Researcher: The target is a bacterial metal-sulfur cluster assembly factor.

Target sequence: MPAESGAPPDAVWDALQRVTDPELPVSIVDLGMVYAVAVYEGGRVAIDLTFTSIGCPGMEMILEDVRAAIEAVPGVTDVAIEIVWSPPWTKARLTTRGRRLLQASGLSL

Starting minibinder: LNREVREFYKDYKKNPEKYFKFFRENYGLYKEYRRVRKEGRDKKLAAKLRRELSEYIKKYKLFHYAMILLN

Structure prediction before any mutation:
Amino acid sequence: MPAESGAPPDAVWDALQRVTDPELPVSIVDLGMVYAVAVYEGGRVAIDLTFTSIGCPGMEMILEDVRAAIEAVPGVTDVAIEIVWSPPWTKARLTTRGRRLLQASGLSL
Amino acid sequence: LNREVREFYKDYKKNPEKYFKFFRENYGLYKEYRRVRKEGRDKKLAAKLRRELSEYIKKYKLFHYAMILLN
């Protein structure tokens, strides 16, 4: 656990937790959209994201928000985001909190 | 909500391009609304844009709820 490494992984995950869908009251982390986070020496961060469908109208806005959130983490020098479609997203990926927040919005899961 | 979501999905499946066109055509205005809302300095403009975008916001939510329920 080097103190001299770039960005700590927990700080990257915390930043991602603050990124929400543009209109749903749920973090992309709690929606299960973050498949992988890799933090490399020198502060390079690689993120695998998925979306609930290929036709998601919020895709560009979420990508912009993710890049901005990760770039703001101290120690981050470069952000690479890959959109991945395998395995396909399903509602089984919702965290307990994500499910509860969607249910509080009136969705019966 | 689930009934409204399933009704939306049924309509969406008849002509998905109608919805993609609608989202595409209103995307610029929606981005402006988000910028104004985030800055918080012009509440009258934010309210005006929200009213103009009411159908966009509604369909956006229904689309995502549908993908969540059905996957």

Modeller: All structures and binding changes here are computed predictions, not measurements.

Researcher: If we swap in K61A, does the binder hold the target any differently?

Modeller: Yes, it is predicted to hold less well. Lys61, in the binder's third helix, lies against Glu23 in a target loop, whereas alanine only grazes neighbouring Leu24. Losing a long, positive side chain beside an acid is the likely cost, and new hydrogen bonds elsewhere do not make up for it. Lys61 stays.

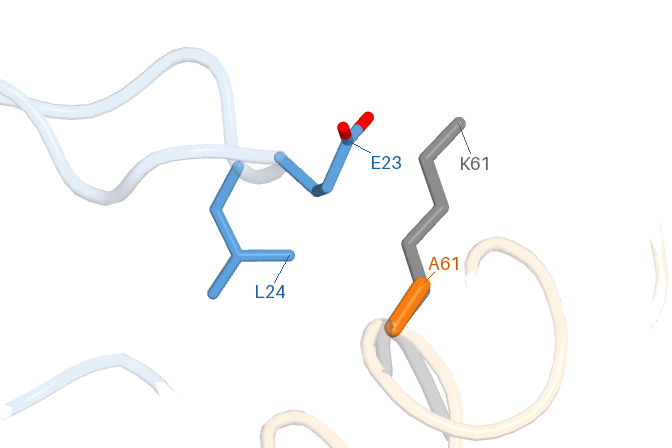
K61A beside target Glu23 and Leu24, with the old side chain gray, the new one orange and target residues blue. These views use one predicted model apiece and draw its polar contacts as dashes; a bond that most other predictions lack is treated as absent in the text.

Researcher: In what direction, if any, does N2R move binding?

Modeller: Downward, in the prediction. Asn2, in the binder's first helix, rests against target Ser108 and hydrogen bonds to its backbone. Arginine hardly touches that serine, and binder Tyr65 loses contact with target Leu102. The short amide seems better sized for this backbone, so Asn2 stays.

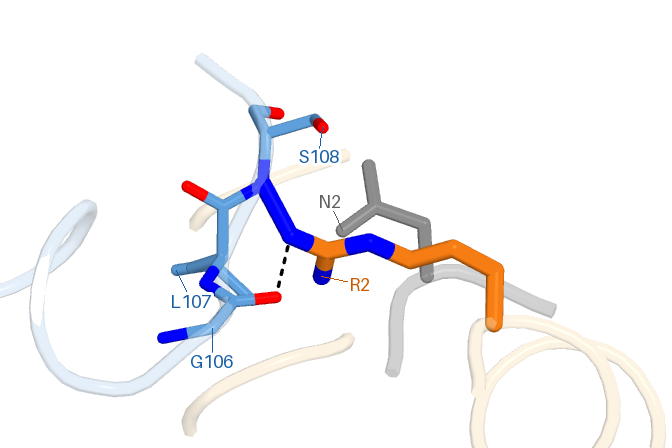
N2R with target Gly106, Leu107 and Ser108.

Researcher: Compared with the working design, does K61E improve binding?

Modeller: No, predicted binding declines. Where lysine lay against target Glu23, glutamate brings a like charge close, and binder His64 also loses contact with target Pro57. Together with the alanine result, this suggests that position 61 benefits from a positive charge. The swap is dropped.

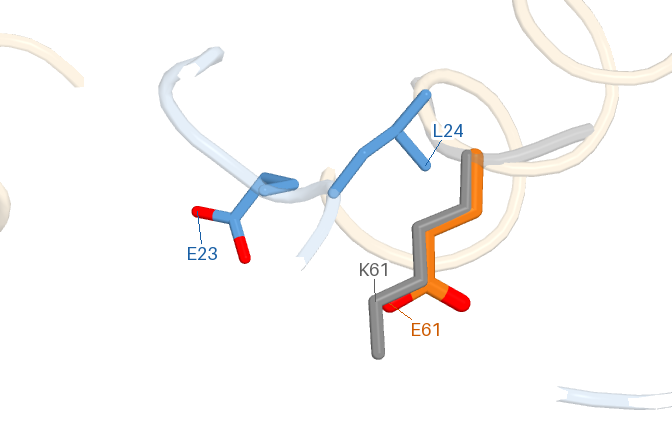
K61E with target Glu23 and Leu24.

Researcher: What impact does H64L have on binding strength?

Modeller: Predicted strength is essentially unaffected. His64, in the binder's third helix, hydrogen bonds to target Asp21 and touches Leu24 and Pro57; leucine simply rests against Asp21. Elsewhere, salt bridges from the binder's second helix disappear while hydrogen bonds to the target's backbone appear. The gains and losses may cancel, and the swap is not kept.

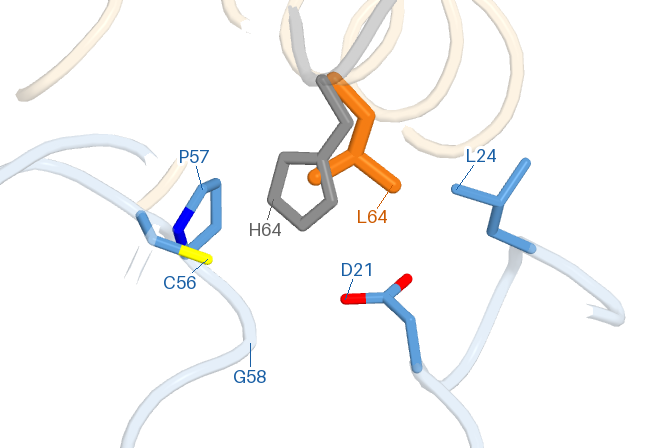
H64L with target Asp21, Leu24, Cys56, Pro57 and Gly58.

Researcher: What outcome would you anticipate from K31H?

Modeller: Essentially no change in modelled binding. Lys31, in the binder's second helix, forms a salt bridge with Glu64 on a target helix. Histidine hydrogen bonds to the same acid, which may be an adequate substitute, although binder His64 loses its bond to target Asp21. The working design keeps lysine.

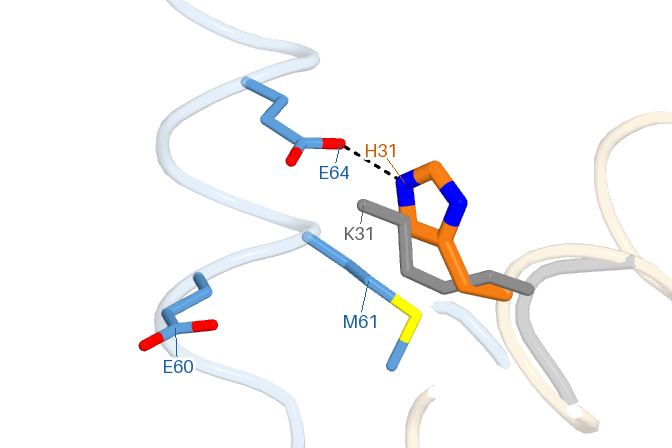
K31H with target Glu60, Met61 and Glu64.

Researcher: Y60N: good idea or bad idea for binding?

Modeller: Bad idea; predicted binding drops sharply. Tyr60, in the binder's third helix, hydrogen bonds to target Asp21 and nestles between two loops, touching Asp21, Pro22 and Glu23 on one side and Pro57 and adjoining Gly58 on the other. With asparagine, the binder cannot be placed reliably, so its contacts are unknown. A small amide probably cannot fill the ring's space. Tyr60 stays.

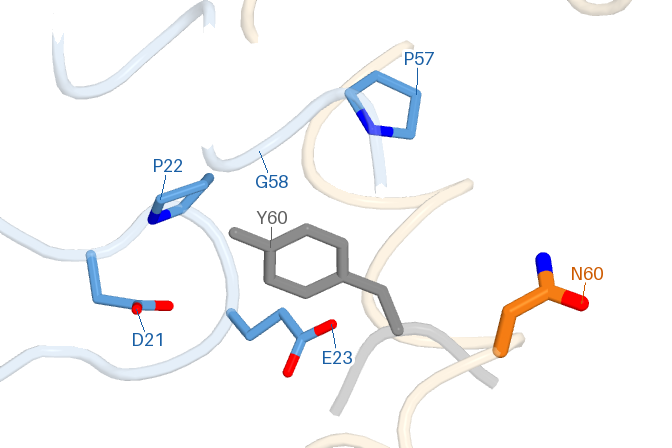
Y60N with target Asp21, Pro22, Glu23, Pro57 and Gly58.

Researcher: With H64M swapped in, does the binder hold on any differently?

Modeller: Yes, it is predicted to hold on better. Methionine gives up histidine's hydrogen bond to target Asp21 and its contact with Pro57, but keeps Leu24 and reaches Cys56. Since leucine brought no gain, hydrophobicity alone seems insufficient; the flexible, unbranched chain may fit better between these loops. Met64 joins the working design.

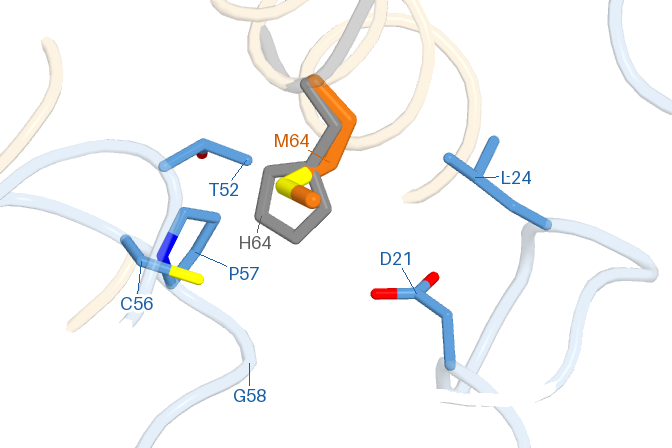
H64M with target Asp21, Leu24, Cys56 and Pro57.

Researcher: Which way, if any, does I57R move binding?

Modeller: Upward, by the prediction. Ile57, in the binder's third helix, touches target Glu23 but cannot pair with its charge. Arginine keeps the contact and adds a salt bridge, the likely source of the gain. Binder Lys61 also picks up target Leu24. Arg57 is carried forward.

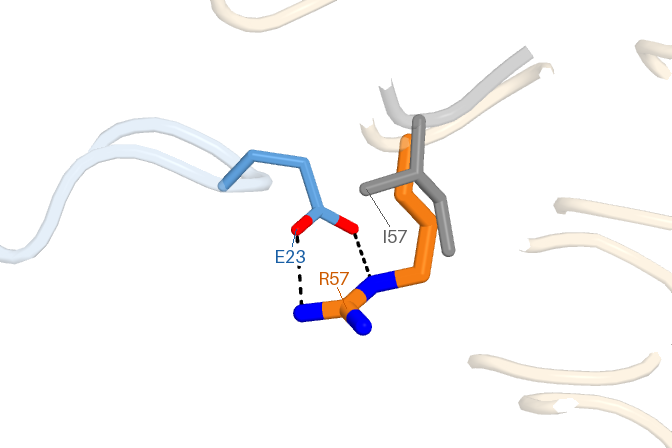
I57R with target Glu23.

Researcher: Does R57N improve on this new working design?

Modeller: No, computed binding declines. Asparagine still touches target Glu23, but the salt bridge goes, as does binder Lys61's contact with target Leu24. Binder Arg50 now pairs with Glu23 without making up the loss, which suggests that it matters where the charge comes from. Arg57 stays.

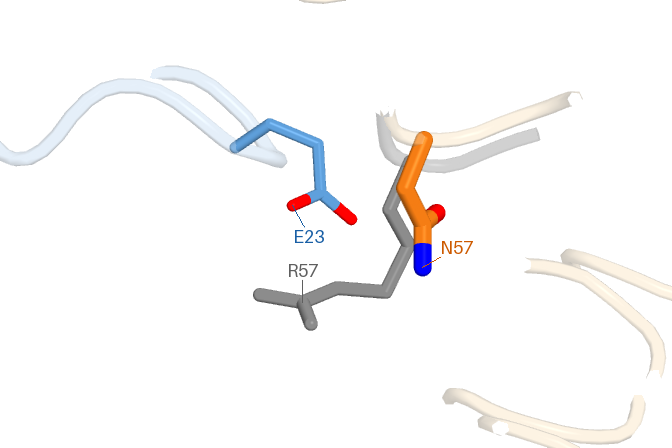
R57N with target Glu23.

Researcher: How does K61R affect binding strength?

Modeller: Predicted strength is about the same. Lysine lies against target Glu23 and Leu24; arginine keeps the Leu24 contact and forms a salt bridge with Glu23. Unlike alanine or glutamate, either long, positive side chain seems to serve. This step leaves Lys61 in place.

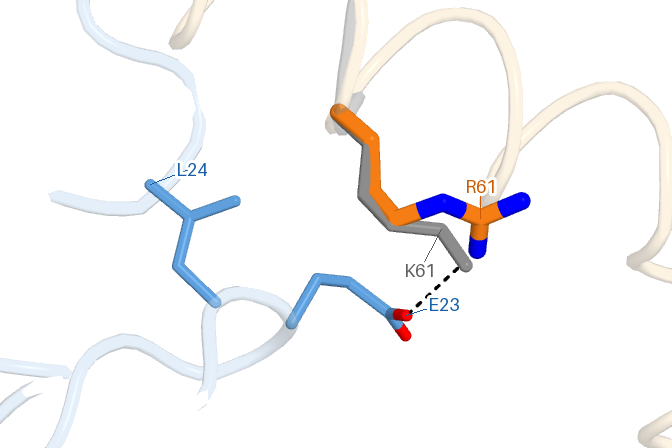
K61R with target Glu23 and Leu24.

Researcher: What would you expect from F63Y?

Modeller: Essentially no change in predicted binding. Phe63, in the binder's third helix, covers target Gly55 and Pro57. Tyrosine does too, while also touching Cys56 and hydrogen bonding to Ser53 and the Gly55 backbone. Those bonds may only repay the cost of taking the hydroxyl out of water. Phe63 stays.

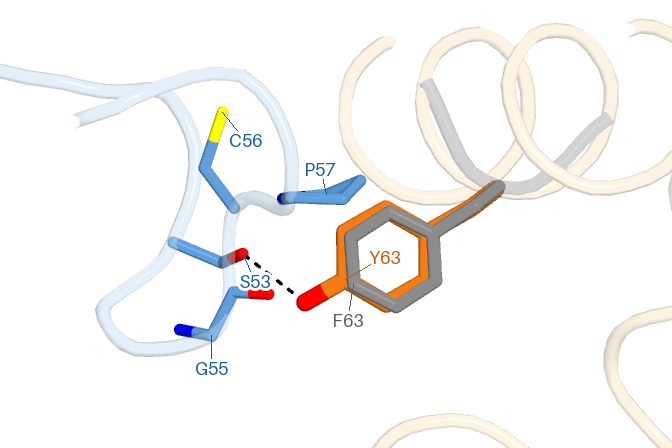
F63Y with target Ser53, Gly55, Cys56 and Pro57.

Researcher: Is Y30Q a good or bad idea?

Modeller: A bad one; modelled binding drops. Tyr30, in the binder's second helix, lies against target Pro22, Glu23 and Met61, and hydrogen bonds to Glu23 and the Pro22 backbone. Glutamine keeps the Glu23 bond and the Met61 contact but loses Pro22 altogether. The ring probably supplies both a broad surface and a well-placed hydroxyl, and Tyr30 is retained.

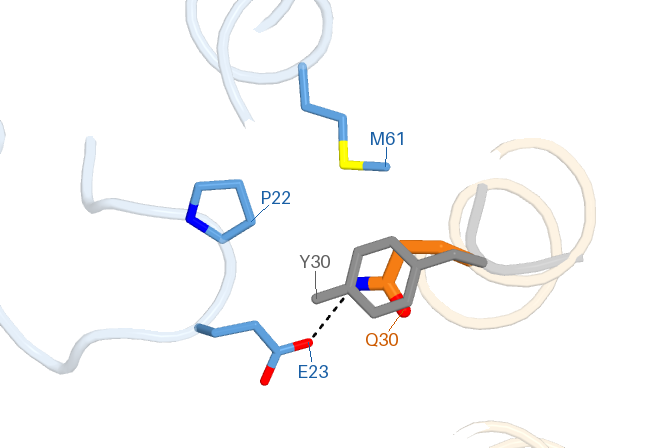
Y30Q with target Pro22, Glu23 and Met61.

Researcher: If we swap in Y27L, does the binder's hold change?

Modeller: Yes, it is predicted to tighten. In the working design, Tyr27 on the second helix touches only target Met61, and leucine does the same. Nearby, binder Lys31 gains a salt bridge with target Glu60. The smaller hydrophobic side chain may suit the methionine while leaving room for that pairing. Leu27 is carried forward.

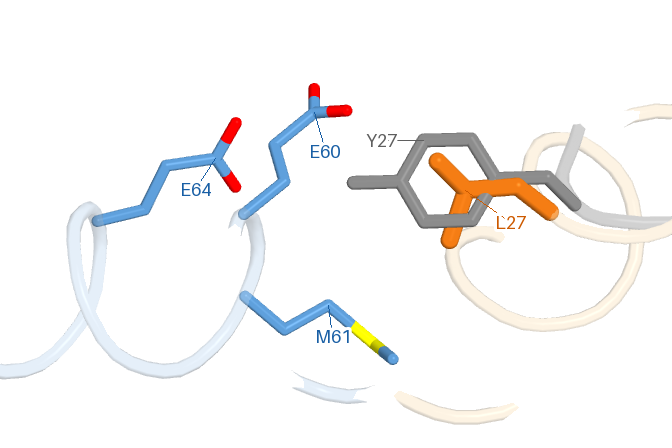
Y27L with target Glu60, Met61 and Glu64.

Researcher: Does R37K move binding in either direction?

Modeller: No, predicted binding stays put. Arg37, in the binder's second helix, paired with target Glu23 in the starting design, but by this step it only brushes Pro22. Lysine finds no consistent partner on the target. There seems to be little to lose here, and the working design keeps arginine.

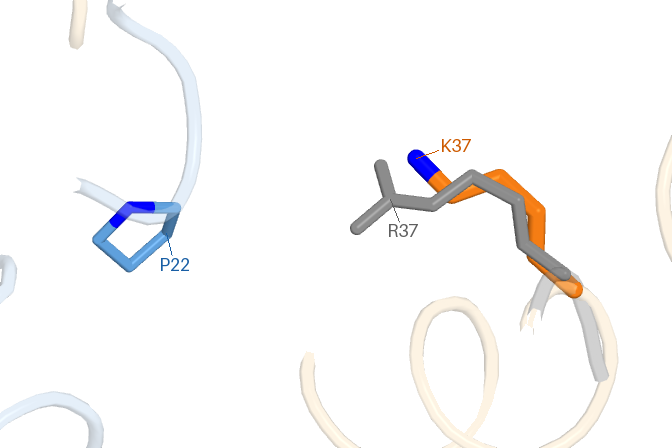
R37K with target Pro22.

Researcher: Against the working design, does Y30S improve binding?

Modeller: No, binding is predicted to decline. Serine just grazes target Met61 and loses tyrosine's packing and hydrogen bonds at Pro22 and Glu23. Its hydroxyl presumably sits too close to the binder's backbone to reach them. As with glutamine, polarity does not appear to replace the ring, so Tyr30 stays.

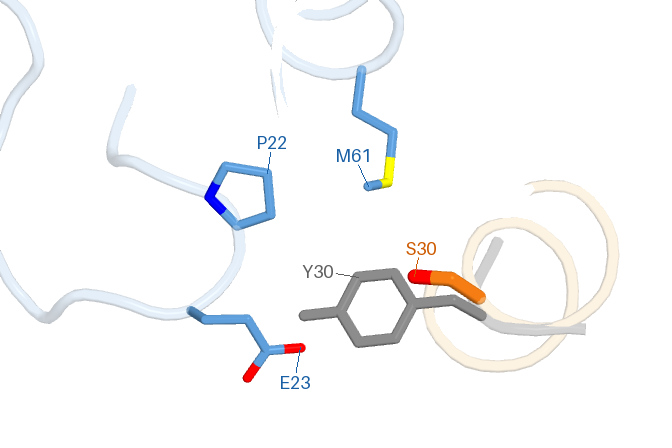
Y30S with target Pro22, Glu23 and Met61.

Researcher: What does Y60E do to binding strength?

Modeller: Computed strength decreases. Glutamate still touches target Glu23 and Pro57, but loses Pro22 and Gly58 and puts a negative charge near Asp21, where tyrosine made a hydrogen bond. Binder Tyr30 also loses its bond to the target's Pro22 backbone. Repulsion may contribute, but neutral asparagine fared badly too, so the missing tyrosine is the likelier common cause. The swap is dropped.

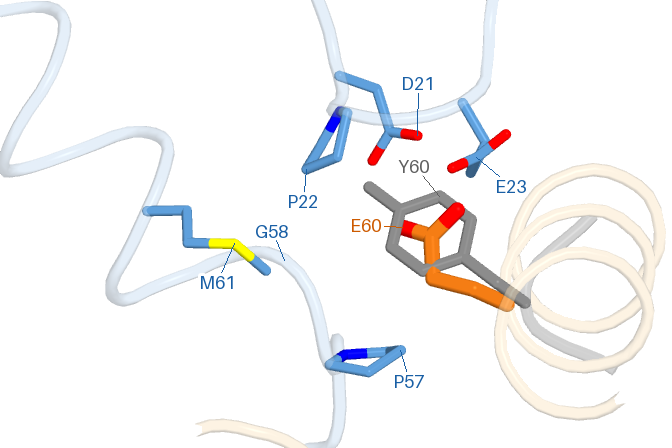
Y60E with target Asp21, Pro22, Glu23, Pro57 and Gly58.

Researcher: Y65L: good idea or bad idea?

Modeller: Neither, really; predicted binding holds steady. Tyr65, in the binder's third helix, rests against target Leu24 and Leu107, and leucine keeps both contacts, while binder Lys61 gains a salt bridge with target Glu23. This patch seems content with a hydrophobic partner, aromatic or not. Tyr65 stays.

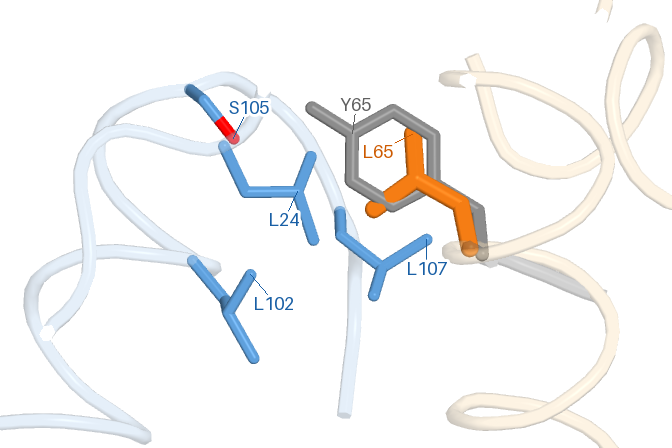
Y65L with target Leu24, Leu102, Ser105 and Leu107.

Researcher: Which design comes out best overall?

Modeller: The one carrying H64M, I57R and Y27L. It is predicted to bind far better than the starting design, and its interface is modelled with confidence.

Final sequence: LNREVREFYKDYKKNPEKYFKFFRENLGLYKEYRRVRKEGRDKKLAAKLRRELSEYRKKYKLFMYAMILLN

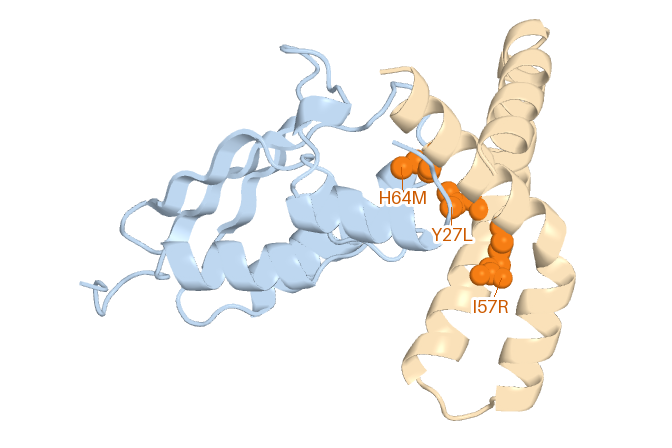
The whole final complex, with the target pale blue, the binder pale orange and the side chains changed by Y27L, I57R and H64M as orange spheres.

Researcher: So what does this target want from a binder?

Modeller: The predictions favor tyrosines at binder positions 30 and 60, where they pack and hydrogen bond along the target's loop from Asp21 to Glu23. They also favor long, positive side chains beside target Glu23: arginine at binder position 57, and lysine or arginine at 61. Among the hydrophobic contacts, shape seems to matter, with methionine preferred at binder position 64 against target Leu24 and Cys56, and leucine at 27 against target Met61. Binder Asn2 is worth keeping for its reach to the backbone of target Ser108.

Binder positions 31, 37, 63 and 65 tolerate the one alternative tried at each, and extra hydrogen bonds do not necessarily raise predicted binding. The predictions argue against smaller polar residues at 30 or 60, acids at 60 or 61, removing the positive charge at 57 or 61, and arginine at position 2.